# Substitutions in a minibinder against an Hsp90 ATPase activator homologue

The target was an Activator of Hsp90 ATPase homologue 1/2-like C-terminal domain-containing protein from Pseudomonadota.

Target sequence: MNRIFDAPRERVWQAWSEADRIARWWGPKGCTIALHRFEFRPGGFFHYAMEFAGMPSMWGRFNYREIVERERIVWLNSFSNERCGIARAPFSEVCPLEIENVVTFSNAGDKTSVALHATPFGASVEEQRFFDELRPSLEQGYGGTLDQLAAFLHSA

Starting minibinder, 82 residues: SGLNKKQKKDYKKEAIIKARLYSKNFAWVDGFMLESLRRFRKGRLSKDEAEEILEVFKEEVPNGHPLFKRVFKKLKEAVEAS

The target's site included a nonpolar patch (M50, F52, M55, M58, F79 and F91), an acidic edge (E93 and E126) and a helical stretch from F130 to G141. The binder faced it mainly with helices 1 and 2. None of these binders was made or assayed; all structures and outcomes were computed. Every substitution below was in the binder, and each step was compared with the working design, the best variant up to that point.

## The rim and the acidic edge

In step 1, the G2Q/K42H variant was predicted to be about as able to bind as the starting design. Binder position 2 had no lasting contact either way. In helix 2, K42 had formed a salt bridge with target E126, which histidine did not keep, suggesting that this bridge was dispensable. Neither substitution was retained.

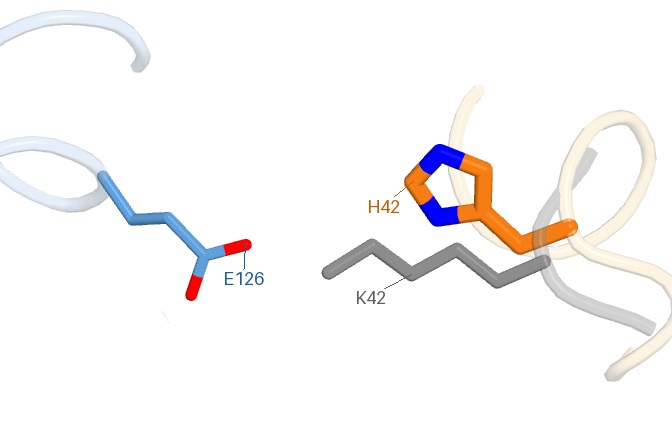
Binder K42H beside target E126, with the old side chain gray, the new one orange and the target blue. Dashes in these pictures mark polar contacts in a single prediction; the text goes by what most predictions agree on, which may be fewer bonds.

In step 2, modelled binding after H65T was stronger. The loop histidine had rested against target P136, S137 and Q140 and hydrogen-bonded to Q140, whereas threonine only grazed S137 and Q140. Elsewhere, binder W28 reached target P28, and binder R39 lost its salt bridge to target E93. A smaller residue may have let the binder settle differently, though the contacts gave no clear explanation. H65T entered the working design.

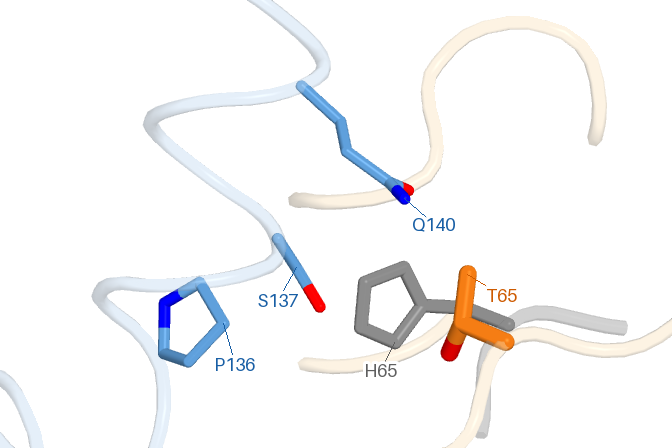
Binder H65T with target P136, S137 and Q140.

In step 3, the binder carrying Y22M/W28I/R38W was computed to bind less favorably than the working design. M22 lost the tyrosine's contacts with target F52, M55 and M58. W28 had spanned target P28, M50, F52, M58, F79 and F91, but the smaller isoleucine reached only M58 and F91. W38 lay against target V94, E126, R129 and F130, without arginine's salt bridges to E93 and E126. Any of these losses could have mattered, and the set was dropped.

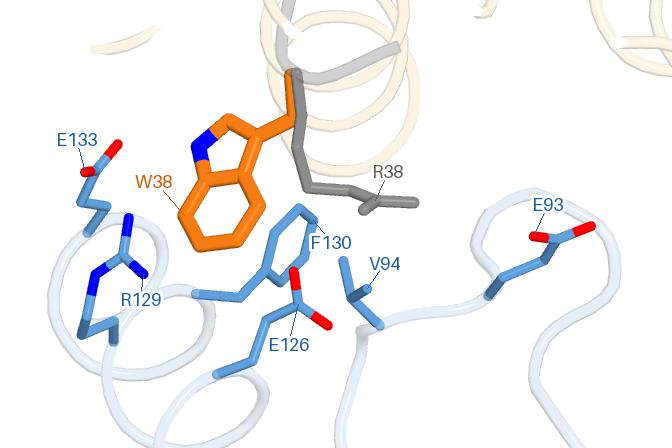
Binder R38W among target E93, V94, E126, R129, F130 and E133.

In step 4, the predicted grip of F26P/R38K/R44P was tighter than before. F26 had only skimmed target S137 and Q140, while proline sat against Q140 and G141. Proline often suits the first turn of a helix, and may have done so here in helix 2. K38 kept the salt bridge to target E126, but positions 38 and 44 both lost theirs to E93, and binder K42 lost its own to E126. In helix 1, Y22 moved from target F52 and M58 to F91, as binder L21 gained M58 and binder K24 gained F52. All three substitutions were carried forward, their separate effects unknown.

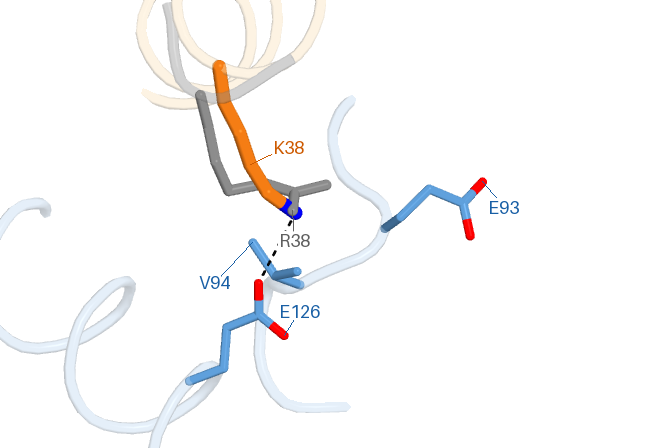
Binder R38K with target E93, V94 and E126.

## The target's helical stretch and the S92 loop

In step 5, the computed effect of L34K/L67K on binding was strongly negative. L34 in helix 2 had covered target F130 and E133, and L67 in helix 4 had met target L134. The variant could not be placed reliably, plausibly because charged lysines were costly to bury against this largely nonpolar surface. Both leucines stayed.

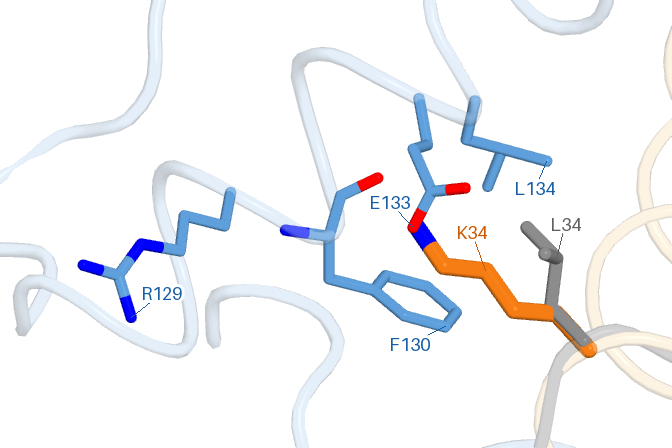
Binder L34K, laid onto the earlier design's pose, with target R129, F130, E133 and L134.

In step 6, with D30Q/E35S, predicted binding suffered badly. In helix 2, D30 had hydrogen-bonded to target S137, and E35 to target S92 and the backbone of E93. No dependable complex emerged. The longer glutamine and shorter serine may have missed those partners, though neither was tried alone. The pair was rejected.

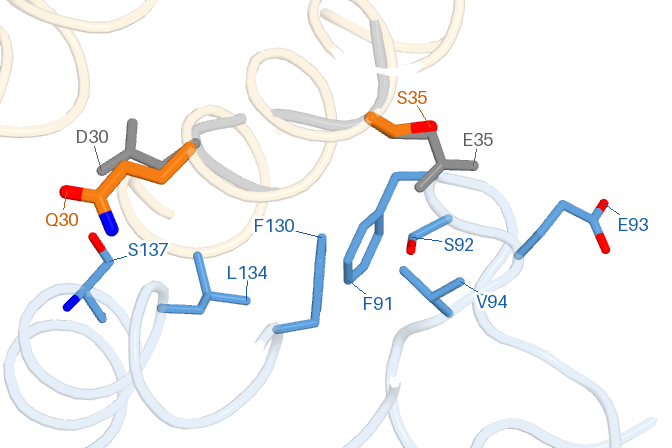
Binder E35S and D30Q, laid onto the earlier design's pose, near target S92, E93, F130 and S137.

In step 7, L21Q/P26A/D30N was expected to leave the binder far less able to bind. L21 in helix 1 had nestled among target F52, M55 and M58, a poor setting for a polar amide. The set also removed the proline ring beside target Q140 and G141 and the charge facing S137. With the variant's placement uncertain, the cause could not be narrowed down, and it was set aside.

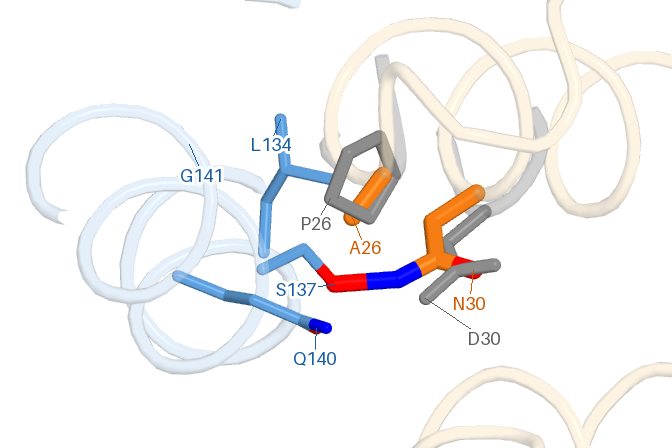
Binder P26A and D30N with target L134, S137, Q140 and G141.

In step 8, modelled binding after L67Y was about the same. Tyrosine met target L134 as leucine had, so this position seemed to have room for an aromatic ring. Elsewhere, binder N25 lost touch with target P28, and binder P26 with target G141. The working design kept L67.

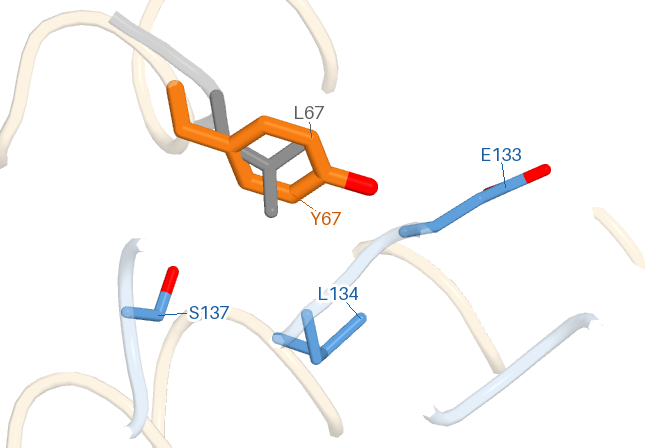
Binder L67Y beside target E133, L134 and S137.

In step 9, the binder carrying L21I/A27L/E35F was computed to bind much less favorably than the working design. I21 kept target M55 and M58 but lost F52. L27 added target L134 to alanine's contact with L138. F35 lay across target S92, E93, V94 and F130, without the glutamate's hydrogen bonds. The added nonpolar contact apparently did not repay the losses, or brought crowding of its own. Nothing was kept.

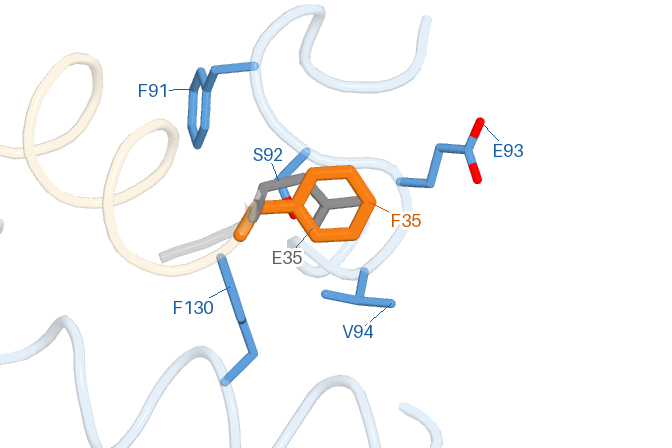
Binder E35F with target F91, S92, E93, V94 and F130.

## The nonpolar patch and the P28 loop

In step 10, the predicted grip of the Y22N variant was far looser than before. The tyrosine in helix 1 had leaned on target F91, and asparagine touched F52 instead. Binder L21 lost target F52 and M58, and binder K24 shifted from target F52 to K29, although binder I17 and K18 gained target M55 and M58, respectively. The aromatic ring may have helped seat helix 1 over the patch. Y22 stayed.

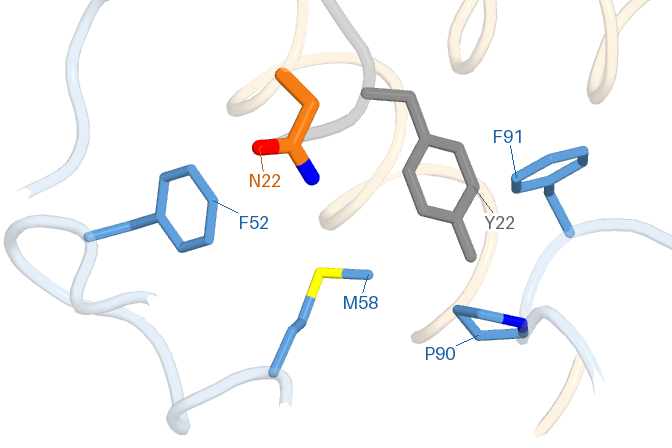
Binder Y22N with target F52, M58, P90 and F91.

In step 11, the modelled effect of N25Q on binding was sharply negative. In the loop between helices 1 and 2, glutamine kept the contact with target P28 and added a hydrogen bond to the backbone of target K29. However, binder L21 came off target F52 and M58, and binder Y22 traded target F91 for M58. The longer side chain may have gained its hydrogen bond at the expense of helix 1 packing. It was not adopted.

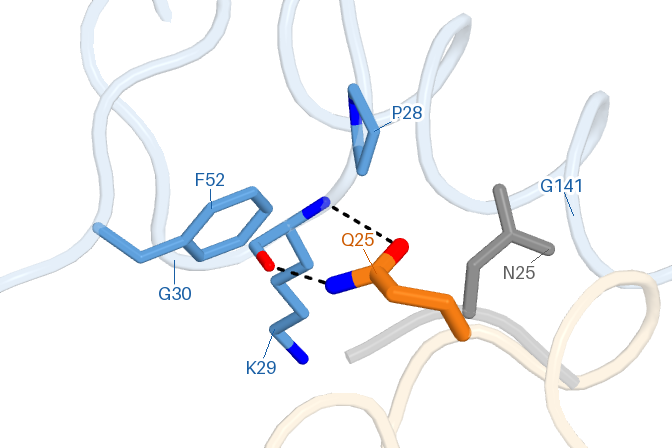
Binder N25Q with target P28, K29, G30, F52 and G141.

In step 12, with P26Q/W28I, computed binding suffered severely. No trustworthy arrangement of the two chains was found. The pair removed both the proline against target Q140 and G141 and the large indole ring that had spread across the nonpolar patch. As in step 3, isoleucine was probably too small a replacement, but W28I was never isolated. The working design was unchanged.

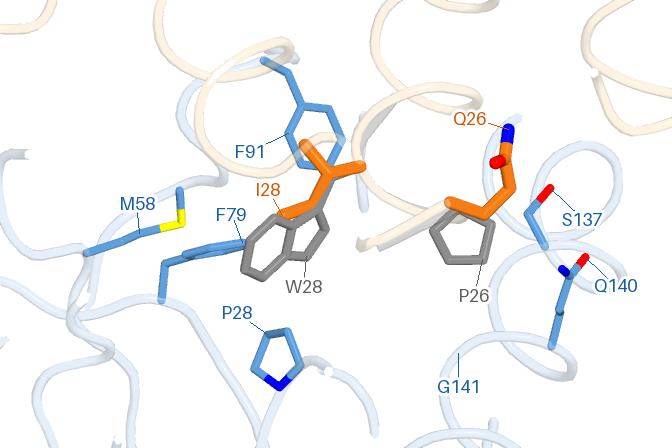
Binder W28I and P26Q near target P28, M58, F79, F91, Q140 and G141.

In step 13, Y22D was predicted to leave the binder much less able to bind. Aspartate found no stable partner where tyrosine had met target F91. Binder L21 again lost target M58, and binder K24 lost target F52. Together with step 10, this suggested that a short polar side chain, charged or not, could not stand in for the ring. Y22D was discarded.

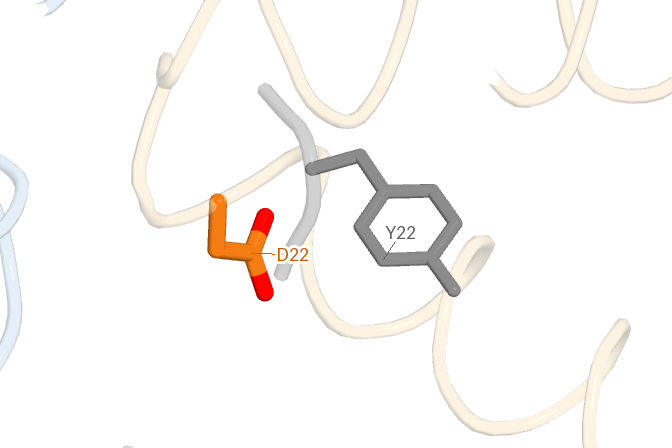
Binder Y22D, with the old binder laid onto the new pose and no target residue close enough to draw.

## The face of helix 2 and its surroundings

In step 14, modelled binding after G31R was far weaker. The glycine in helix 2 had lain just within reach of target F91, F130 and L134, and the arginine variant had no well-defined position on the target. Glycine's lack of a side chain probably allowed a close approach, leaving little room for a long, charged residue. G31 stayed.

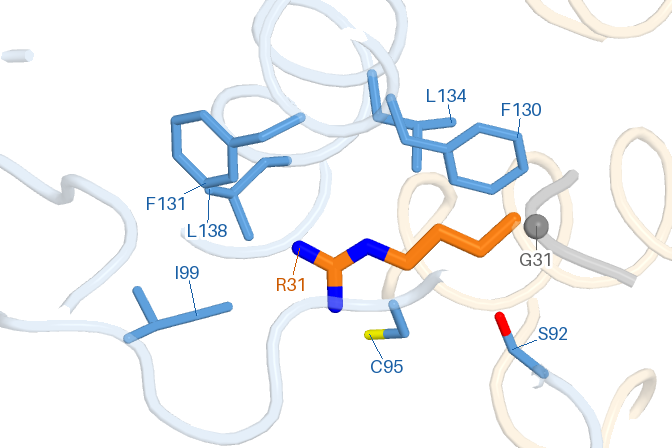
Binder G31R with target S92, C95, I99, F130, F131, L134 and L138.

In step 15, the binder carrying Y22L/P26N/T65Q was computed to bind far less favorably than the working design. Y22 had contacted target F91 and P26 had contacted target Q140 and G141, while T65 had only brushed the site. The new complex was too uncertain to read. Losing either ring, or lengthening position 65 again, might have contributed. The set was dropped.

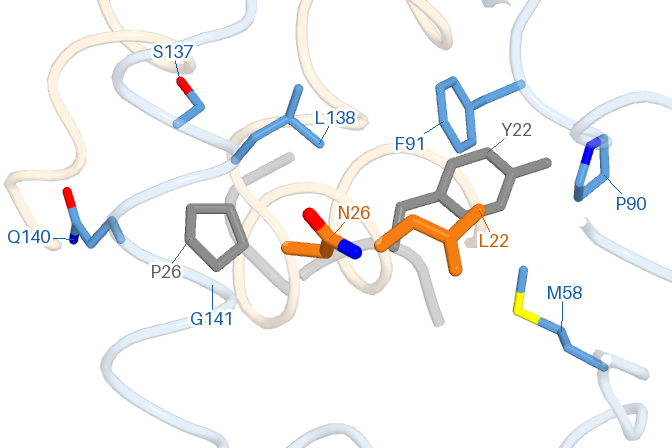
Binder P26N and Y22L, laid onto the earlier design's pose, near target M58, F91, Q140 and G141.

In step 16, the expected grip of R20E/G31N/L67I was much looser than before. R20 in helix 1 had made only glancing contact with target M55, and L67 had rested on target L134. Again the variant could not be positioned with confidence. Crowding at position 31 would agree with step 14, though the charge reversal and the branched isoleucine remained possible causes. None was retained.

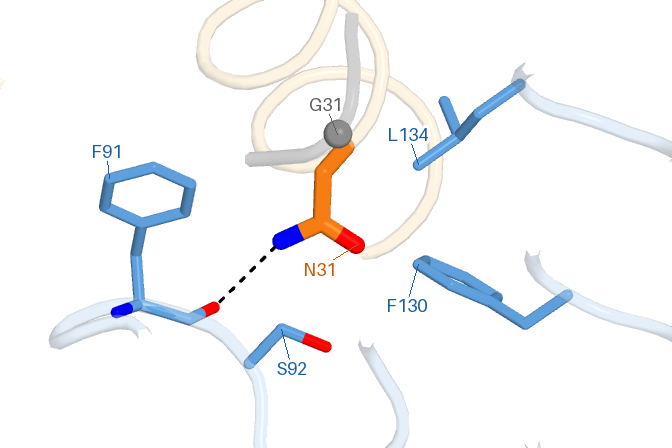
Binder G31N with target F91, S92, F130 and L134.

In step 17, the predicted effect of K38R/E52L on binding was positive. The restored arginine kept the salt bridge to target E126 and also lay against target V94. Binder K42 regained its bridge to E126, and binder K24 reached target M55. Position 52 in helix 3 made no sustained target contact as either residue. Arginine's longer reach offered a possible explanation, but an effect of leucine on the binder's own fold could not be excluded. Both were kept.

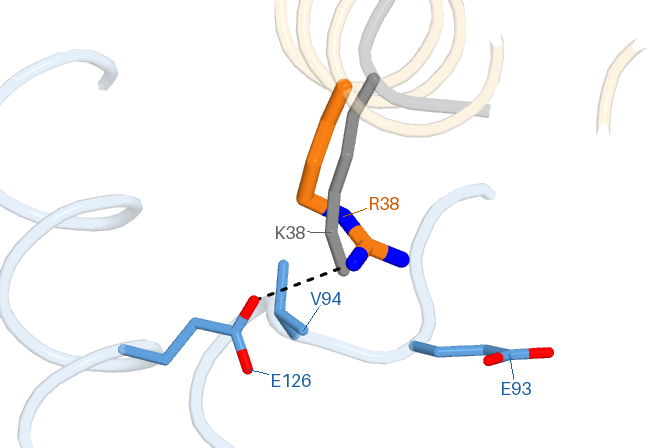
Binder K38R with target E93, V94 and E126.

## The interface as a whole

The step 17 variant was the best overall, with a confidently modelled interface and predicted binding far better than the start. It differed from the start by F26P/R44P/E52L/H65T.

Final sequence: SGLNKKQKKDYKKEAIIKARLYSKNPAWVDGFMLESLRRFRKGPLSKDEAELILEVFKEEVPNGTPLFKRVFKKLKEAVEAS

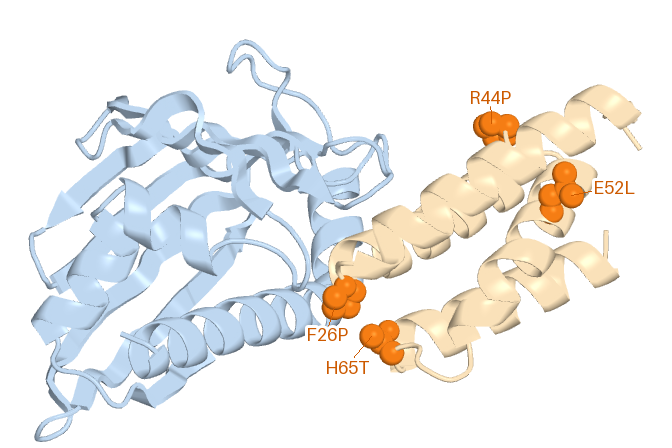
The final complex, with the target pale blue, the binder pale orange and side chains that differ from the start as orange spheres.

The predictions favored covering the target's nonpolar patch with leucine at binder position 21 and large aromatics at 22 and 28, linked by a loop with asparagine at 25. Against the target's helical stretch, they favored proline at 26, alanine at 27, glycine at 31, leucine at 34, leucine or tyrosine at 67, and threonine over histidine at 65. The preferred polar contacts were hydrogen bonds from binder D30 to target S137 and from binder E35 to the target's S92 loop, plus a salt bridge from binder R38 to target E126. Salt bridges to target E93 appeared expendable. Single substitutions supported the choices at 22, 25, 31, 65 and 67; the rest were inferred from grouped changes.

The predictions argued against bulk at binder position 31, short polar residues at 22, charges facing the target's nonpolar surfaces, and new contacts gained by unsettling the packing of helix 1.